The target is asparagine synthase (glutamine-hydrolyzing).

Target sequence: MCGITGFWNLDGKPVNREELIRFTNQISHRGPDGWDVHIFDSASLGFGHRRLAIIDTTDAGRQPMSYANRYWMVFNGELYNFVELRKELEGLGYQFTTDSDTEVVLASYDKWGEDCQFKFNGMWALVIWDTQEKDCLHHVTASV

Starting minibinder: QFAAFRFAKDGKALIIELGINFKDDPKRTGAITATFFLEYEGDIPSQANLKKVRFAIEVDPNAKESGIRIQ

Folding the sequences together gives this model.
Amino acid sequence: MCGITGFWNLDGKPVNREELIRFTNQISHRGPDGWDVHIFDSASLGFGHRRLAIIDTTDAGRQPMSYANRYWMVFNGELYNFVELRKELEGLGYQFTTDSDTEVVLASYDKWGEDCQFKFNGMWALVIWDTQEKDCLHHVTASV
Amino acid sequence: QFAAFRFAKDGKALIIELGINFKDDPKRTGAITATFFLEYEGDIPSQANLKKVRFAIEVDPNAKESGIRIQ
């Protein structure tokens, strides 16, 4: 089972990295797993991601994931139509460097904003931080 | 599709659970559990007093087989 976590200190205090790491590793899971965290000091915000270790095999698929030097995301779930969405985005001028559905999610958000969720077919949760707009956390869930 | 909202025993967390049925496989059930831990300055919760948000969100696309907890 995979999970996403986050800390947001609205009082402006820095996010404690070790506390976020402990919190991220407390997500219930049996067997070997991988994790990573990322701290956004200017926003007093941190993201964490935990997955099975065998899934976390490349830097290109590592989460939290950045995109276009602007967006950071943690994503958990399956996007069943990501091949179709990738082709649509490529037709609109987007270029992809990975085979991951995670990159497709971020490109979709860049193109359509929050309405990208209505193009998704699958089951997921995601949180995106927009470093340019300094925009709030987004939490999206949906069903097939 | 099913959603339940509850507070944890200590009253310091909001737990959101969403049960999902797949139309293409009716025996398959998914679950999303989102837990938000909210910390306030002082004893009275308010938007102005909220100082920390911590959250955990878990997605299990096969929760029926893995012990899904739909409340």
């Amino acid at each position: 089972m995979c999970g996403i976590t986050g800390f947001w200190n609205l009082d402006g205090k820095p996010v404690n990295r070790e506390e976020l790491i402990r919190f991220t590793n407390q997500i219930s899971h049996r067997g070997p797993d991988g994790w990573d965290v990322h701290i956004f000091d200017s926003a007093s915000l941190g993201f964490g991601h935990r997955r099975l270790a065998i899934i976390d095999t490349t830097d290109a698929g590592r989460q939290p994931m950045s995109y276009a030097n602007r967006y950071w995301m943690v994503f958990n779930g399956e996007l069943y139509n990501f091949v179709e969405l990738r082709k649509e985005l490529e037709g609109l001028g987007y270029q992809f460097t990975t085979d991951s559905d995670t990159e497709v999610v971020l490109a979709s958000y860049d193109k359509w904003g929050e309405d990208c969720q209505f193009k998704f077919n699958g089951m997921w949760a995601l949180v995106i931080w927009d470093t340019q707009e300094k925009d709030c956390l987004h939490h999206v869930t949906a069903s097939v | 599709q099913f959603a339940a909202f509850r507070f944890a025993k200590d009253g310091k967390a909001l737990i959101i659970e969403l049960g999902i049925n797949f139309k293409d496989d009716p025996k398959r059930t998914g679950a999303i559990t989102a837990t938000f831990f909210l910390e306030y300055e002082g004893d009275i919760p308010s938007q102005a007093n909220l100082k920390k948000v911590r959250f955990a969100i878990e997605v299990d696309p096969n929760a029926k087989e893995s012990g899904i907890r739909i409340q």

Every structure and binding outcome here comes from prediction, and nothing was measured.

The first mutant, F55→Q with D60→E, was predicted to destabilize the complex. In the binder's fourth strand, F55 had rested against target T5, G6 and V127, while D60 only grazed the target. The mutant could not be placed reliably, so losing the ring is a plausible but unproven cause.

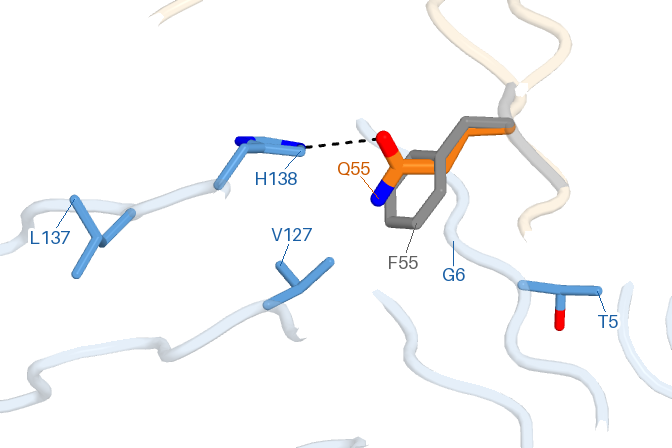
F55→Q beside target T5, G6 and V127, with the old side chain gray, the new one orange and target residues blue. Only one of the repeated predictions is pictured each time, with dashes for its possible hydrogen bonds; the text goes by what most predictions agree on, which may be fewer bonds.

K51→T with K52→L left predicted stability about the same. In the fourth strand, T51 kept the backbone hydrogen bonds to target L10 and D11, while L52 only brushed N9, where the lysine had packed. Backbone pairing seemed to matter more here than either positive charge.

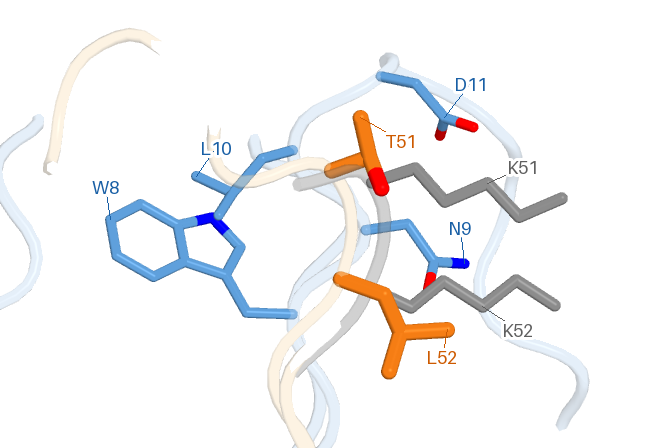
K51→T and K52→L near target W8, N9, L10 and D11.

Combining R28→S and I57→L made little difference to predicted stability. Loop residue 28 gave up a faint contact with target E78 and Y80. L57, in the fourth strand, kept its backbone bond and packing with target I4 and also reached A125 and V140, without evident benefit.

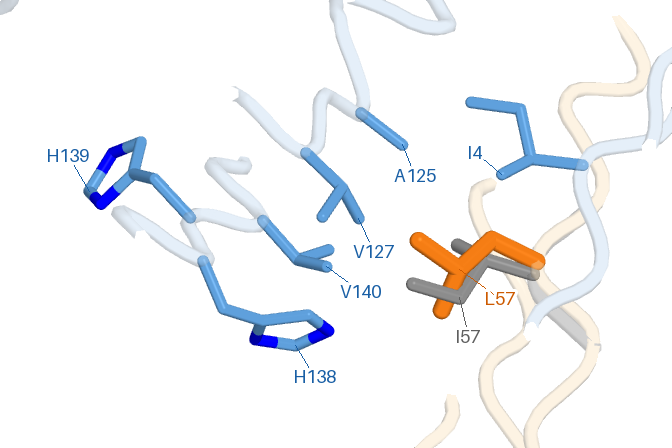
I57→L with target I4, A125 and V140.

F55→R with I57→D was predicted to destabilize the complex severely. No dependable pose emerged. Both edits put charges where nonpolar side chains had met target residues such as V127 and I4, and burying those charges would probably be costly.

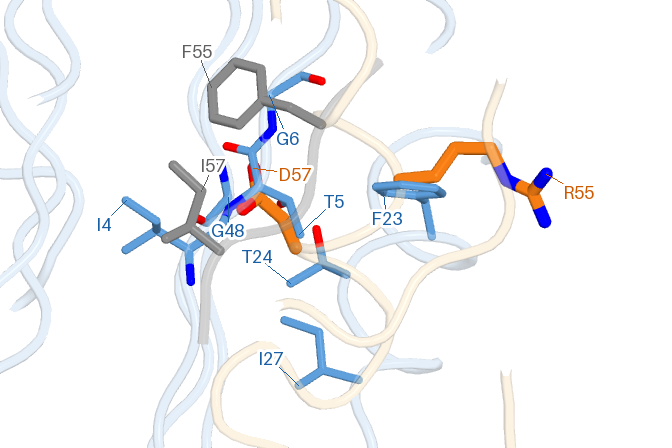
F55→R and I57→D laid onto the parent's pose, near target I4, T5 and G6.

A large predicted destabilization followed F55→Q with A56→G, again with no trustworthy pose. Besides removing the ring at 55, this took away the methyl group that touched target F23. Glycine may also have loosened the binder's fourth strand.

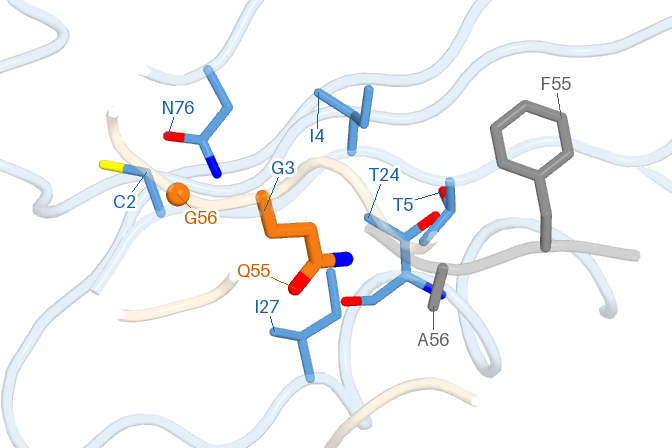
F55→Q and A56→G laid onto the parent's pose, near target I4, T5 and I27.

With R28→M and I57→S, the complex was predicted to be about as stable as before. M28 settled against target Y80 and S143, and S57 retained both the backbone bond and the contact with I4. A large hydrophobic side chain was apparently dispensable at 57, though M28 may have compensated.

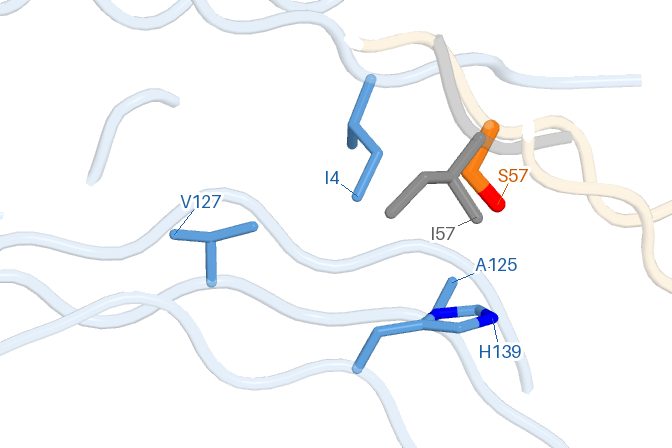
I57→S with target I4, A125 and V127.

The mutant carrying L18→F and F55→H was roughly neutral in the prediction. F18, in the second strand, reached target V140. H55 lost V127 but stayed against T5 and G6 and made a side-chain hydrogen bond to G6's backbone. A flat aromatic ring, even a polar one, seemed to suit this spot.

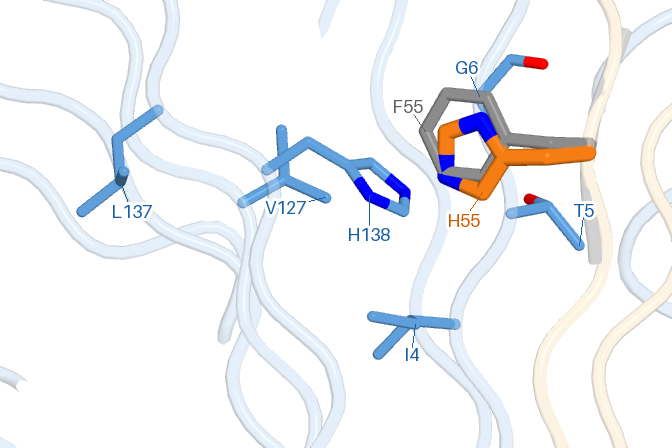
F55→H with target T5, G6 and V127.

F22→Y and V53→L scarcely moved predicted stability. The loop tyrosine added a hydrogen bond to target Y80 and touched V144, while L53 preserved the fourth strand's backbone bond to W8. The contacts do not explain why these additions brought no gain.

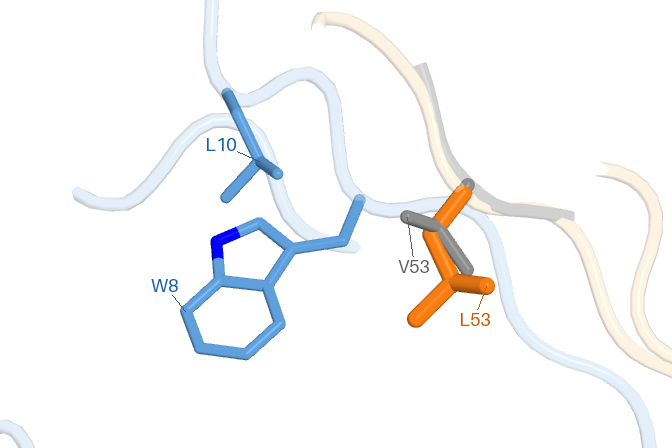
V53→L beside target W8 and L10.

I57→Q together with E58→D was predicted to destabilize the complex, and its pose was uncertain. The old residues had touched target I4 (from 57) and M1 and I27 (from 58). Since serine had been tolerated at 57, polarity alone is a poor explanation; glutamine's length or aspartate's shorter reach may have mattered.

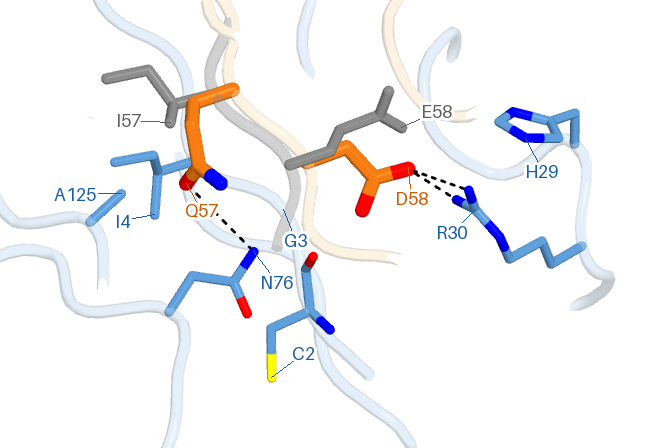
I57→Q and E58→D near target C2, G3 and I4.

A8→S with F55→W was predicted to stabilize the complex. Position 8, in the first strand, had no lasting target contact before or after. W55 kept phenylalanine's contacts, extended to target F47 and H138, and hydrogen-bonded to the backbone of T5. Its broader ring and NH donor make it the likelier contributor, although it was not tested alone. This mutant became the parent sequence.

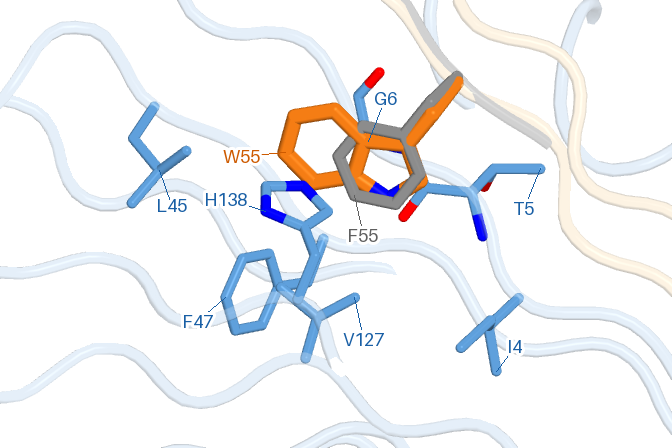
F55→W among target T5, G6, F47, V127 and H138.

Adding A4→S and E17→G was predicted to stabilize the complex greatly. Neither position had held a steady contact, but the binder now shifted its pose. In the first strand, S4 hydrogen-bonded to target E114 and Q117, and F2 nestled against Q117, F118 and W124. In the second, G17 paired with the backbone of L126.

Removing glutamate's bulk and charge may have let that strand approach, while serine supplied a hydroxyl for polar partners, but their shares cannot be separated. Both edits were carried into the new parent sequence.

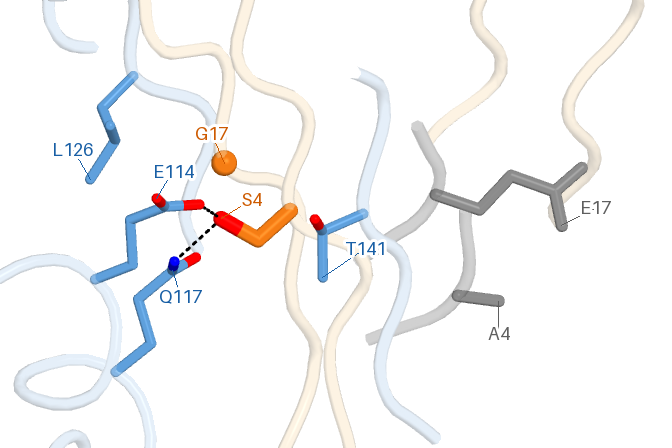
A4→S and E17→G with target E114, Q117 and L126, the old binder laid onto the new pose.

R6→I with G11→N brought a large predicted destabilization. R6, in the first strand, had formed salt bridges with target E114 and E133 and a hydrogen bond with Y109, none of which isoleucine can make. Loop residue G11 had bonded to E133's backbone. Both positions disengaged, the pose shifted, and binder F2 lost its contacts too.

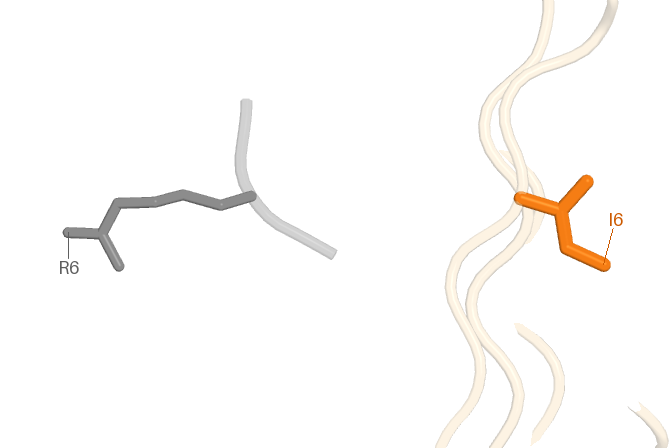
R6→I, with the old binder laid onto the new pose and no target residue close enough to draw.

F2→Y and R6→H were also predicted to destabilize the complex sharply. Both first-strand residues left the target as the pose changed, and binder S4 lost its hydrogen bonds. Histidine is shorter than arginine and mostly uncharged, so it probably could not bridge the target's glutamates. Tyrosine's hydroxyl may also have fitted poorly beside target F118 and W124.

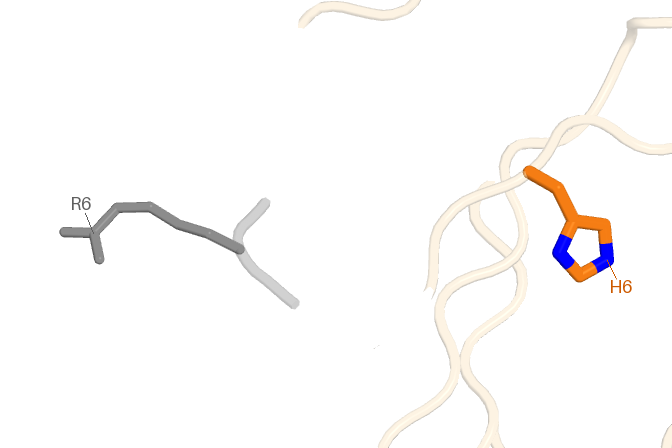
R6→H, with the old binder laid onto the new pose and no target residue within drawing range.

For I15→M with Q47→L, the prediction was a much less stable complex. I15, in the second strand, had lain against target Y109, E114 and I128 and paired with I128's backbone. Loop residue Q47 had contacted H138 and H139. Neither replacement held on, and the pose moved. Isoleucine's branched, strand-favoring shape may have mattered, as may glutamine's polarity.

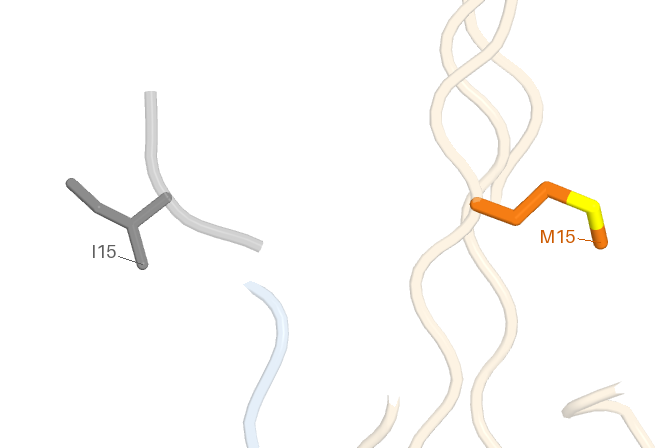
I15→M, with the old binder laid onto the new pose and no target residue near enough to show.

I57→Q with E58→N was predicted to destabilize the complex heavily, leaving no credible pose. In the parent sequence, I57 paired with target I4's backbone and E58 lay against M1 and I27. This echoed the earlier pairing of Q57 with a shortened residue 58, and again either edit could be responsible.

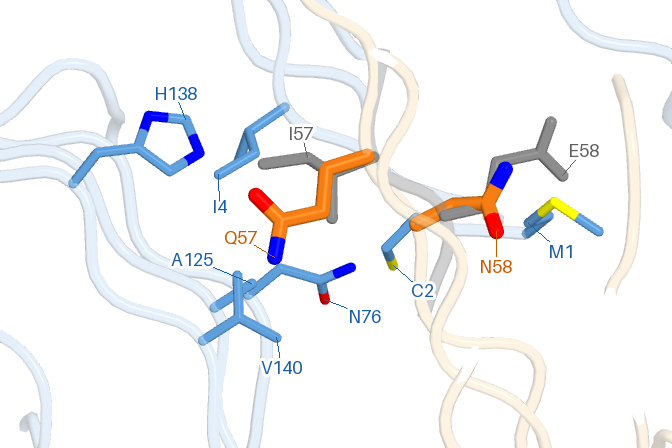
I57→Q and E58→N near target M1, C2 and I4.

K12→R with I16→F produced a steep predicted destabilization. In the second strand, K12 had packed against target W129 and T131 and bonded to T131's backbone, while I16 touched V127. Both lost contact in a shifted pose. The bulkier replacements may not have fitted a strand lying so close to the target.

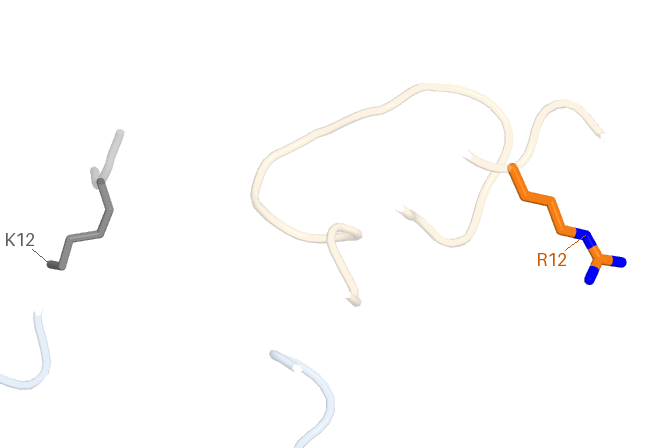
K12→R, with the old binder laid onto the new pose and no target residue close enough to appear.

The best design carried A4→S, A8→S, E17→G and F55→W, and was predicted to form a far more stable complex than the starting binder.

Its sequence: QFASFRFSKDGKALIIGLGINFKDDPKRTGAITATFFLEYEGDIPSQANLKKVRWAIEVDPNAKESGIRIQ

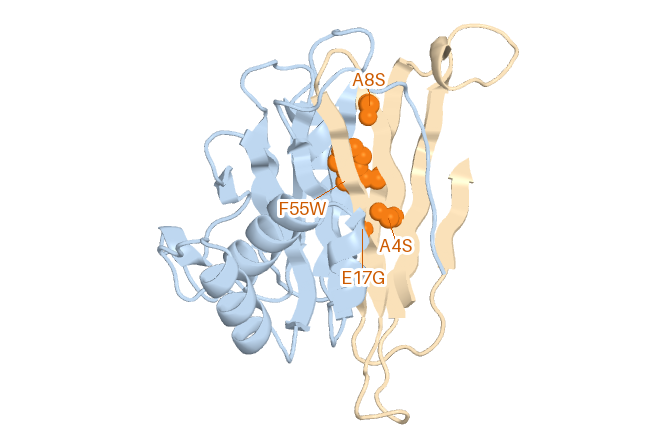
The whole final complex, with the target pale blue, the binder pale orange and side chains that differ from the start as orange spheres.

The predictions favor a binder that pairs its backbone with two stretches of this target: the fourth strand along target C2 to D11, and the second along W124 to D130. Binder position 55 wants an aromatic ring, with tryptophan in the best design reaching target F47 and V127. The second strand appears to want a close fit, with glycine at 17 and the original K12, I15 and I16. In the first strand, the favored set is phenylalanine at 2 against target F118 and W124, serine at 4 for E114 and Q117, and arginine at 6 for E114 and E133.

Binder positions 22, 28 and 51 to 53 tolerated substitutions in the starting pose, as did 57 with leucine or serine. Because the edits came in pairs, the warnings are tentative. The predictions argue against glutamine or arginine at 55, replacing R6, adding bulk at 12 and 16, and combining glutamine at 57 with a shorter residue at 58.